User: What is the target?

Reply: It is an outer membrane beta-barrel protein from Aquincola, possibly just one domain of it. The site lies mostly on its strands, with adjoining loops, and mixes hydrophobic patches with charged side chains.

User: Here is the target: MKKTAIAIATLAAALGAANASAQAYIGGGVSATRINVDCDGIQSCDKSDTGGKLYGGWGFGNGLSAELGYITFGKATASDSGASLDVKVHGFTVAAAYRAPIASSWGLTGRLGLASLKTKLSASAGGLSASDDERHTAPYFGVAADYAFTPALKLELSADFSRAKYDGEKAAVRSLGLGLRYDF

And here is the starting design, a 72-residue minibinder: SDAMDALDAFGDFLEDAILDKLDDLIDGDDSKSSKKSSGKWDGKGLLRKVLSKLDDKKNNNKKKKKKKKKKN

Here is the predicted structure of the unmutated complex.
């Protein structure tokens, strides 16, 4: 009942915004990522990788917008004593975003919402391999600065933060990225 | 790099100030998790779990030993 009423209100608000001064946009880019893994005592371990995101949003005309996106935090790798492990994290985001102009061509954006992140572990040793995955919904937070080449085309530097979970344990996942945003 | 170190520092702050609390609200079940000092996966623990799973497929012998003991 409550969830149905919330969904209806959300749809009505979106339809209303689309009729007035709705401002659709898309964006995406590539990033340097980290999955927070303690590498102490491991022969070979790397928690950094390349990732990226794609997102679309809908502005309400006051700087506030709703965003839906897809983000990857890349993978972390570890190997020791003939065994190897890859941990990949990626998933979908939904967030409220607020962009404030801070200078004539510059804007600052904050994002707060949820990420449905999938963690996939892949492991091998001695000719054997196994994999497992787990999806978890966690808070998502982002900050970004942008430079507008035109009112529509912006270069965006962003930092994105969330959490992944596997086997009852959570880990921070973080990215620092550079990309483009296009406002319709 | 200095940029990634700054990202980690800000991320650590977010973990303590905001994300732990929001995550508890979302999960609900884990409200008893006390200090939220975790926020990282134990690399040795993950590797040990993986080795244990592979050992279960192969049967017993290899996992009897404590892998972390190897000093080095």
């Amino acid at each position: 009942m409550k969830k149905t009423a919330i969904a209806i209100a959300t749809l009505a608000a979106a339809l209303g915004a689309a009729n007035a001064s709705a401002q659709a946009y898309i964006g995406g880019g590539v990033s340097a990522t980290r999955i927070n893994v303690d590498c102490d005592g491991i022969q070979s371990c790397d928690k950094s990788d390349t990732g990226g995101k794609l997102y679309g949003g809908w502005g309400f005309g006051n700087g506030l917008s709703a965003e839906l996106g897809y983000i990857t935090f890349g993978k972390a790798t570890a190997s020791d004593s003939g065994a190897s492990l890859d941990v990949k994290v990626h998933g979908f985001t939904v967030a409220a975003a607020y962009r404030a102009p801070i200078a004539s061509s510059w804007g600052l954006t904050g994002r707060l919402g949820l990420a449905s992140l999938k963690t996939k572990l892949s492991a091998s040793a001695g000719g054997l391999s196994a994999s497992d995955d787990e999806r978890h919904t966690a808070p998502y937070f982002g900050v970004a600065a942008d430079y507008a080449f035109t009112p529509a085309l912006k270069l965006e530097l962003s930092a994105d933060f969330s959490r992944a979970k596997y086997d009852g344990e959570k880990a921070a996942v973080r990215s620092l990225g550079l990309g483009l945003r296009y406002d319709f | 790099s200095d940029a990634m170190d700054a990202l980690d520092a800000f991320g650590d702050f977010l973990e303590d100030a905001i994300l732990d609390k929001l995550d508890d609200l979302i999960d609900g079940d884990d409200s008893k998790s006390s200090k939220k000092s975790s926020g990282k996966w134990d690399g040795k623990g993950l590797l040990r779990k993986v080795l244990s799973k592979l050992d279960d497929k192969k049967n017993n012998n290899k996992k009897k030993k404590k892998k972390k003991k190897k000093k080095n």

How do they meet?

Reply: The binder's first two helices cover target Phe141, Phe161 and Pro139, forming salt bridges nearby. Its loop residue Trp41 nestles among target Val37, Val87 and Tyr166, and its third helix lies along target Leu85 and Ala123. All structures and binding effects here are computed estimates, untested by experiment.

User: With the binder's aspartate 5 to serine, glutamate 15 to alanine and leucine 47 to glutamine, is predicted binding tightened or loosened?

Reply: Loosened, by the look of it. Glu15 has a salt bridge to target Arg163 that alanine cannot make, while Asp5 and Leu47 only graze the target. This candidate cannot be placed reliably, so the cause is uncertain. The starting sequence remains the working design.

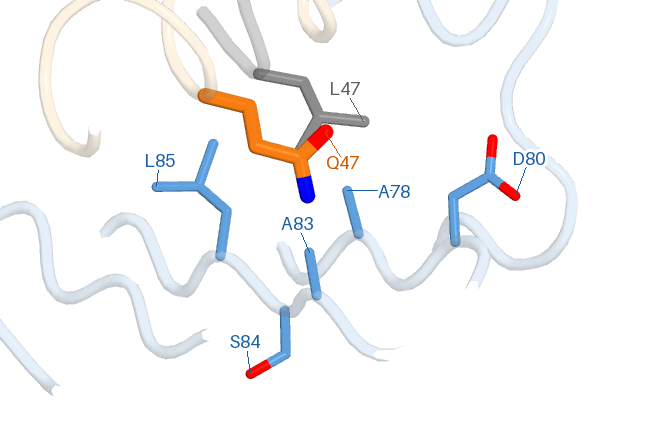
Leucine 47 to glutamine near target Asp80, Ala83 and Leu85, with the old side chain gray, the new one orange and target residues blue. Only one of the repeated predictions is pictured each time, with dashes for its possible hydrogen bonds; the text goes by what most predictions agree on, which may be fewer bonds.

User: Assume leucine 51 to phenylalanine is introduced. Is binding predicted to drop?

Reply: No, it's predicted to stay level. Leucine rests against target Ala83, whereas the ring merely brushes target Ala125. The extra bulk apparently finds little to grip, and Leu51 stays.

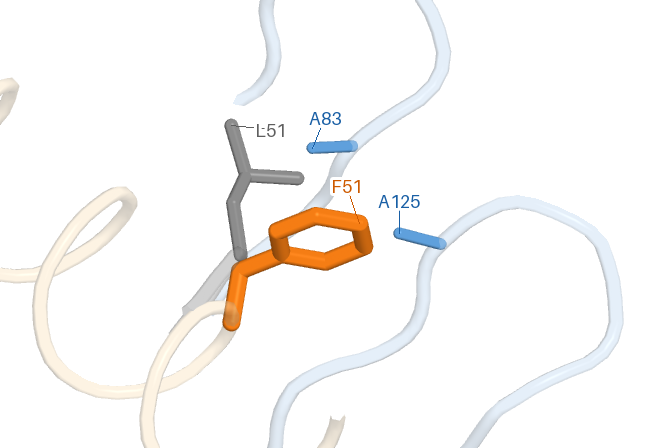
Leucine 51 to phenylalanine, with target Ala83 and Ala125.

User: Is leucine 19 to methionine likely to strengthen binding?

Reply: Yes, the prediction is favorable. Methionine keeps leucine's contact with target Pro139 and also reaches target Phe161 and Arg163. Its longer, flexible chain probably spans this patch better than branched leucine. It joins the working design.

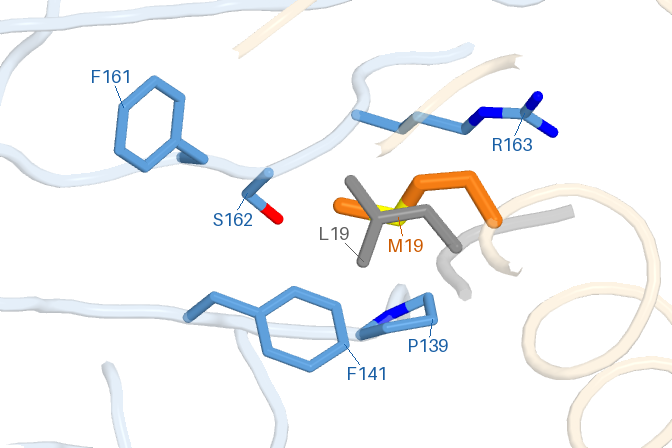
Leucine 19 to methionine, with target Pro139, Phe161 and Arg163.

User: How would you classify lysine 64 to phenylalanine for affinity: enhancing, neutral or detrimental?

Reply: Neutral, as modeled. Neither side chain makes lasting contact with the target from this position in the binder's tail. The substitution is left out.

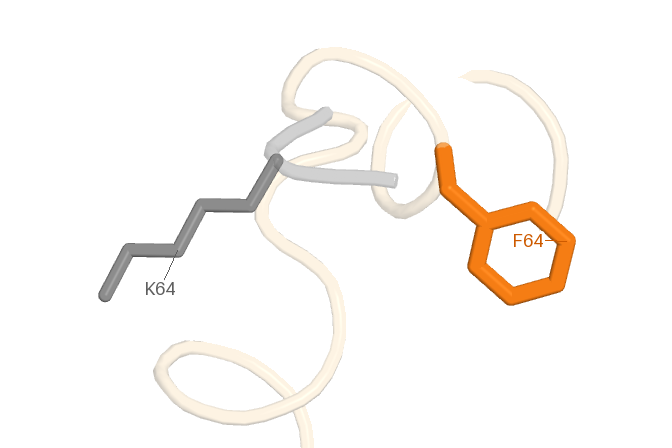
Lysine 64 to phenylalanine, with the old binder laid onto the new pose and no target residue close enough to draw.

User: Say whether aspartate 12 to glutamate hurts or helps binding.

Reply: Neither, by prediction. Both acids form a salt bridge with target Arg174. The longer glutamate also leans against that arginine, seemingly to little benefit, so Asp12 stays.

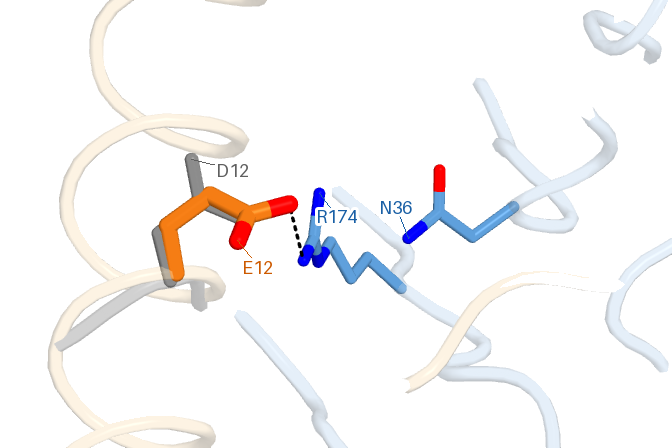
Aspartate 12 to glutamate, with target Asn36 and Arg174.

User: Relative to the working design, would leucine 7 to arginine, glutamate 15 to methionine and lysine 44 to arginine raise or lower binding?

Reply: Lower it sharply, the predictions suggest. Leu7 sits against target Ala159, Phe161 and Leu176, with Arg174 alongside, an unwelcoming place for positive charge. Glu15's salt bridge to target Arg163 is also forfeited, while Lys44 only touches target Gly41. With no dependable model of the new complex, these remain suspicions, and the candidate is dropped.

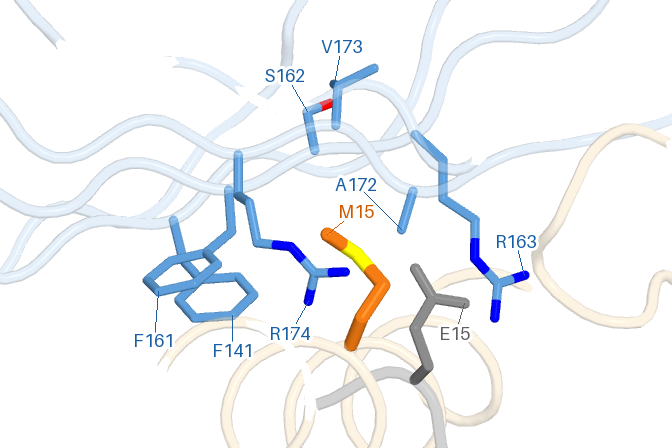
Glutamate 15 to methionine, with target Phe161, Arg163 and Ala172.

User: Do alanine 3 to glutamine, isoleucine 26 to leucine and lysine 44 to phenylalanine tighten or loosen binding?

Reply: They are expected to loosen it. Ile26 fits against target Leu114 and Thr137 through Pro139, where different branching could matter. Ala3 skims target Leu176, and Lys44 meets target Gly41. The new placement is too uncertain to assign blame, and none is kept.

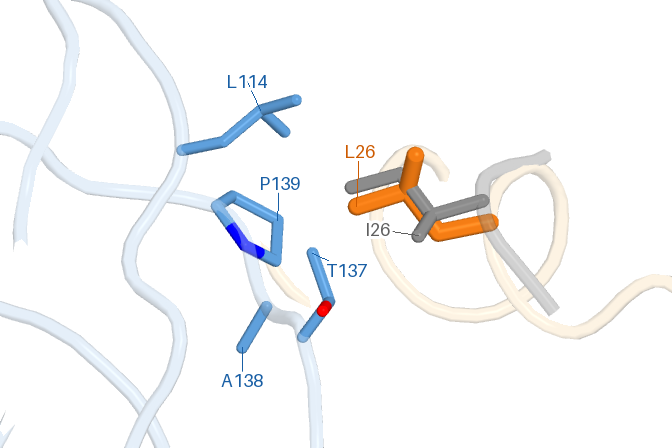
Isoleucine 26 to leucine, with target Leu114, Thr137, Ala138 and Pro139.

User: Suppose we make glycine 43 to isoleucine. Does predicted binding drop?

Reply: No, it holds level. Glycine has a backbone hydrogen bond with target Asp38. Isoleucine instead contacts target Val37, Ile42, Ala78 and Leu85. Losing the bond may offset that hydrophobic gain, and the working design is unchanged.

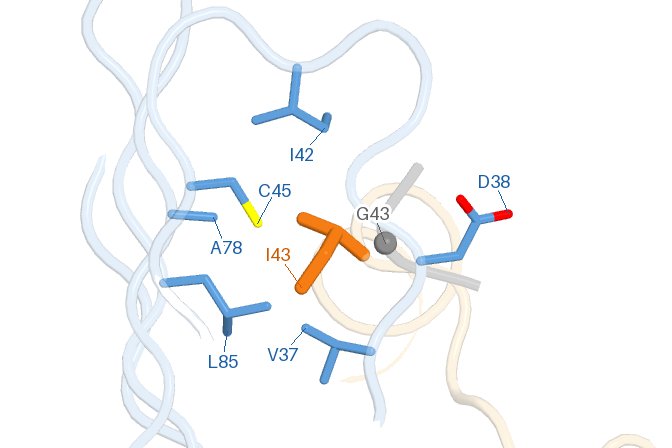
Glycine 43 to isoleucine, with target Val37, Asp38, Ile42 and Leu85.

User: Are leucine 14 to phenylalanine, aspartate 27 to asparagine and lysine 44 to arginine likely to strengthen binding?

Reply: No, they are predicted to be neutral. Phe14 keeps target Phe161 but loses target Phe141. Asn27 trades a salt bridge with target Lys170 for a hydrogen bond to target Thr137's backbone, and Arg44 adds contact with target Ile42. Gains and losses may cancel, and nothing carries forward.

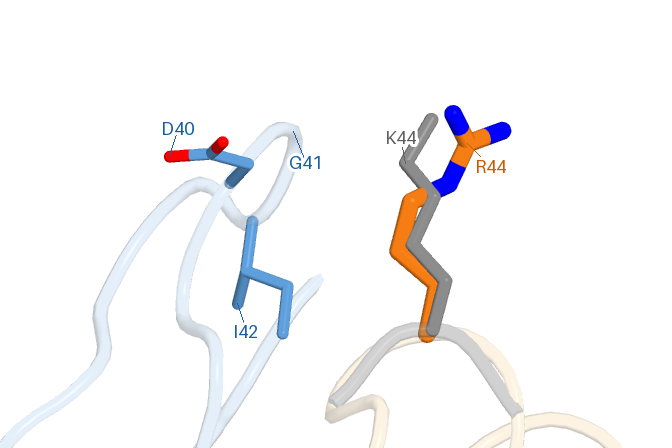
Lysine 44 to arginine, with target Asp40, Gly41 and Ile42.

User: Is leucine 14 to histidine enhancing, neutral or detrimental?

Reply: Detrimental to computed affinity. Leucine lies against target Phe141 and Phe161, and the histidine candidate has no trustworthy placement. Since phenylalanine is tolerated here alongside other substitutions, polarity is a likelier problem than ring shape. Leu14 stays.

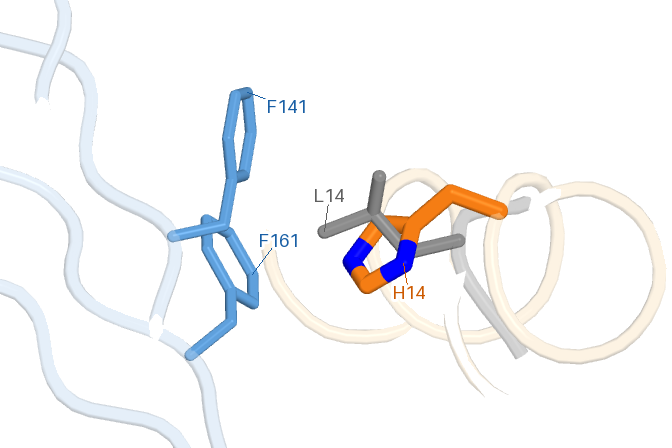
Leucine 14 to histidine, with target Phe141 and Phe161.

User: Does glycine 39 to proline hurt or help?

Reply: It is predicted to help. Proline preserves glycine's backbone hydrogen bonds with target Asn36 and Ala172, and its ring settles against target Arg163, Lys170 and Ala171. Binder Ser38 also gains a hydrogen bond to target Arg174. Proline may additionally stiffen the loop carrying the binder's Trp41. The working design takes it up.

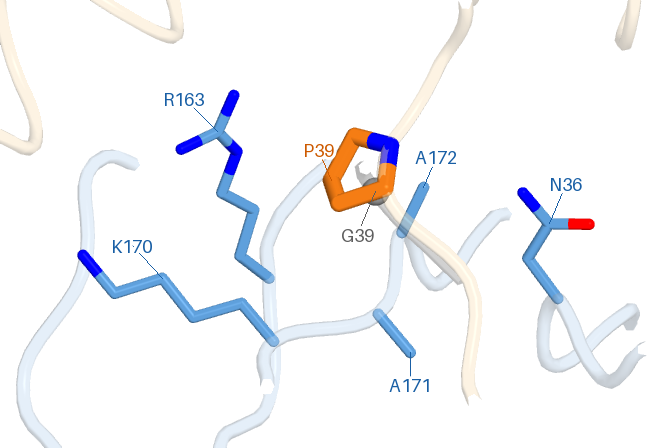
Glycine 39 to proline, with target Asn36, Arg163, Lys170, Ala171 and Ala172.

User: Would aspartate 5 to tyrosine, aspartate 27 to tyrosine and lysine 53 to glutamine raise or lower binding?

Reply: Lower it, most likely, in the models. Gln53 loses lysine's salt bridge to target Asp132 and hydrogen bond to target Tyr166. Tyr27 gives up the bridge to target Lys170 for contacts with target His136 and Thr137, and Tyr5 finds no steady partner. The lost charge pairs may matter, though no substitution is isolated. All are discarded.

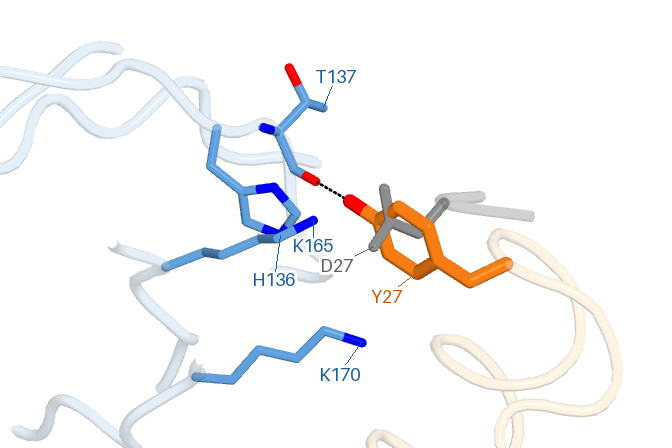
Aspartate 27 to tyrosine, with target His136, Thr137, Lys165 and Lys170.

User: With leucine 22 to tyrosine, aspartate 23 to threonine and leucine 51 to methionine, is binding tightened or loosened?

Reply: Loosened, according to the prediction. Asp23 bridges to both target Arg163 and Lys170, whereas threonine offers a hydrogen bond to the arginine and no charge. That loss plausibly outweighs Tyr22's new contacts with target Leu112 and Gly113, and Met51's closer fit to target Ala125. The working design stands.

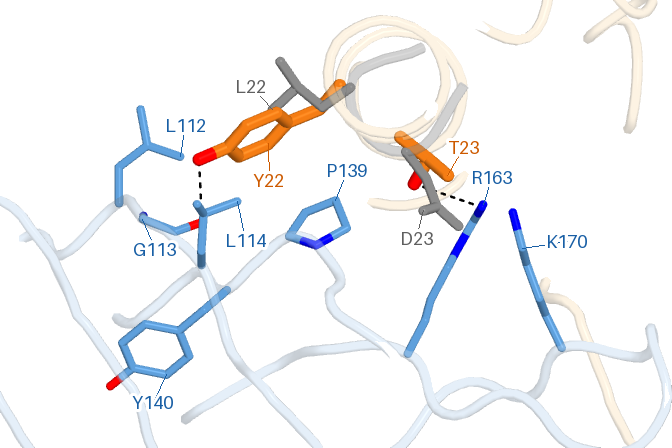
Aspartate 23 to threonine and leucine 22 to tyrosine, with target Leu112, Pro139, Arg163 and Lys170.

User: Assume isoleucine 18 to phenylalanine, leucine 47 to methionine and valine 50 to methionine. Is binding predicted to drop?

Reply: No, it's predicted to rise. Phe18 reaches target Phe141, where isoleucine has no steady contact. Met47 turns a glancing touch into firm contact with target Asp80, Ala83 and Leu85, adding Ile42 and Ser79. Met50 retains valine's partners and extends to target Ala130 and Ser131. Greater hydrophobic reach probably helps, though the credit cannot be divided. All three carry forward.

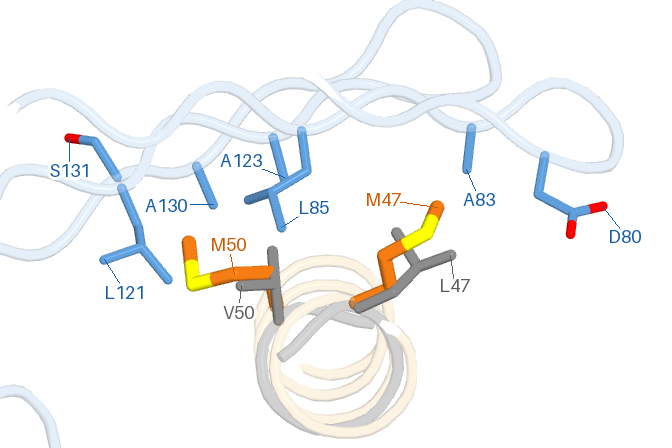
Valine 50 to methionine and leucine 47 to methionine, with target Ala83, Leu85, Leu121 and Ala130.

User: Are aspartate 12 to asparagine, leucine 54 to isoleucine and lysine 64 to phenylalanine likely to strengthen binding?

Reply: No, the expected effect is neutral. Asn12 replaces the salt bridge to target Arg174 with a hydrogen bond. Ile54 loses target Ala125 and Ala130 but keeps leucine's other partners, and position 64 remains out of contact. These losses seem tolerable, but nothing is adopted.

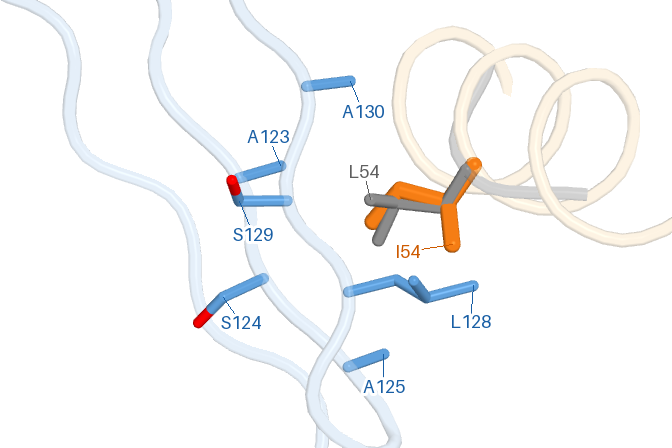
Leucine 54 to isoleucine, with target Ala123, Ala125, Leu128 and Ala130.

User: How would you classify aspartate 27 to asparagine, glycine 43 to isoleucine and lysine 64 to phenylalanine?

Reply: As enhancing predicted affinity. Asn27 exchanges salt bridges with target Lys165 and Lys170 for hydrogen bonds to target His136 and Thr137, while binder Asp30 picks up Lys165. Ile43 contacts target Val37 and Ile42, this time preserving the backbone bond to target Asp38. Phe64 has no steady partner. Each appears earlier in a neutral candidate, so the combination or the changed background may be responsible. All three enter the working design.

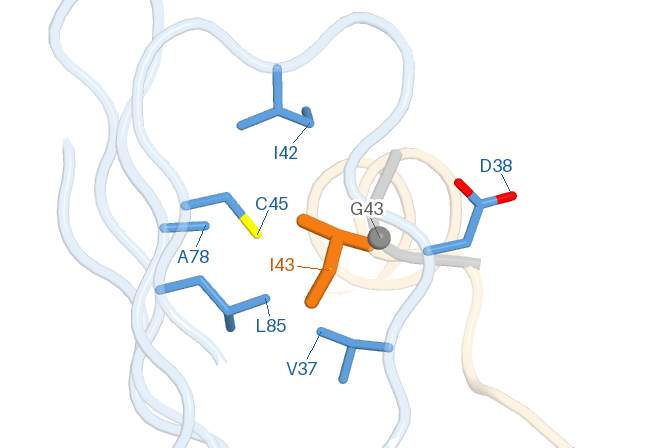
Glycine 43 to isoleucine, with target Val37, Asp38 and Ile42.

User: Do aspartate 42 to alanine, lysine 44 to serine and leucine 51 to glutamate hurt or help?

Reply: Neither, as computed. Ala42 removes a negative charge close to target Asp38, but Ser44 largely lets go of target Ile42, and Glu51 loses target Ala83. Relieved repulsion may balance the lost contact. None is kept.

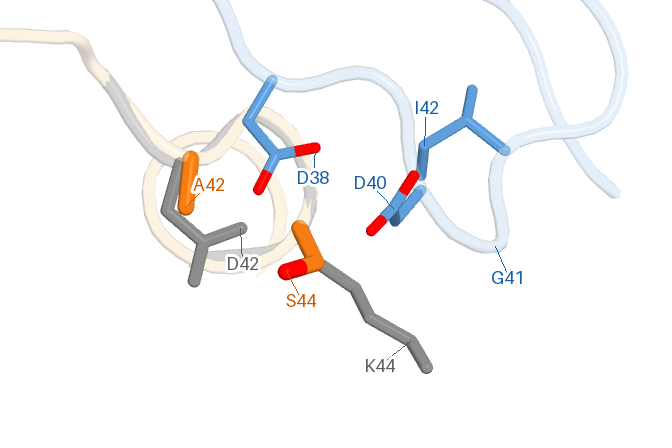
Lysine 44 to serine and aspartate 42 to alanine, with target Asp38 and Ile42.

User: Which design is best overall?

Reply: The one carrying Phe18, Met19, Asn27, Pro39, Ile43, Met47, Met50 and Phe64. It is predicted to bind far better than the start, with a confidently modeled interface.

Its sequence is: SDAMDALDAFGDFLEDAFMDKLDDLINGDDSKSSKKSSPKWDIKGLMRKMLSKLDDKKNNNKKFKKKKKKKN

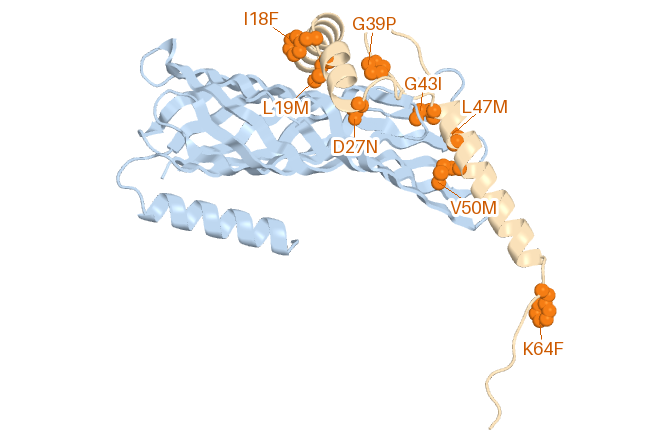
The final complex, with the target pale blue, the binder pale orange and side chains that differ from the start as orange spheres.

User: What does this target want from a binder?

Reply: The predictions favor hydrophobic side chains at binder positions 7, 14, 18, 19 and 26, covering target Leu176, Phe161, Phe141 and Pro139, with methionine preferred over leucine at 19. Around them, the binder's Asp8, Glu15 and Asp23 pair with target arginines and Lys170, while neutral asparagine is acceptable at 12 and 27.

In the binder's loop, they favor Pro39 and intact backbone hydrogen bonds. Trp41 is extensively engaged, though never varied. The best design's third helix presents Ile43, Met47, Met50 and Leu54 to hydrophobic strand surfaces, with Lys53 facing target Asp132.

They argue against polar histidine at 14 and, less certainly because the substitutions come in groups, against arginine at 7 or removing the charges at 15, 23 and 53. Changes at 51 and 64 show no benefit of their own.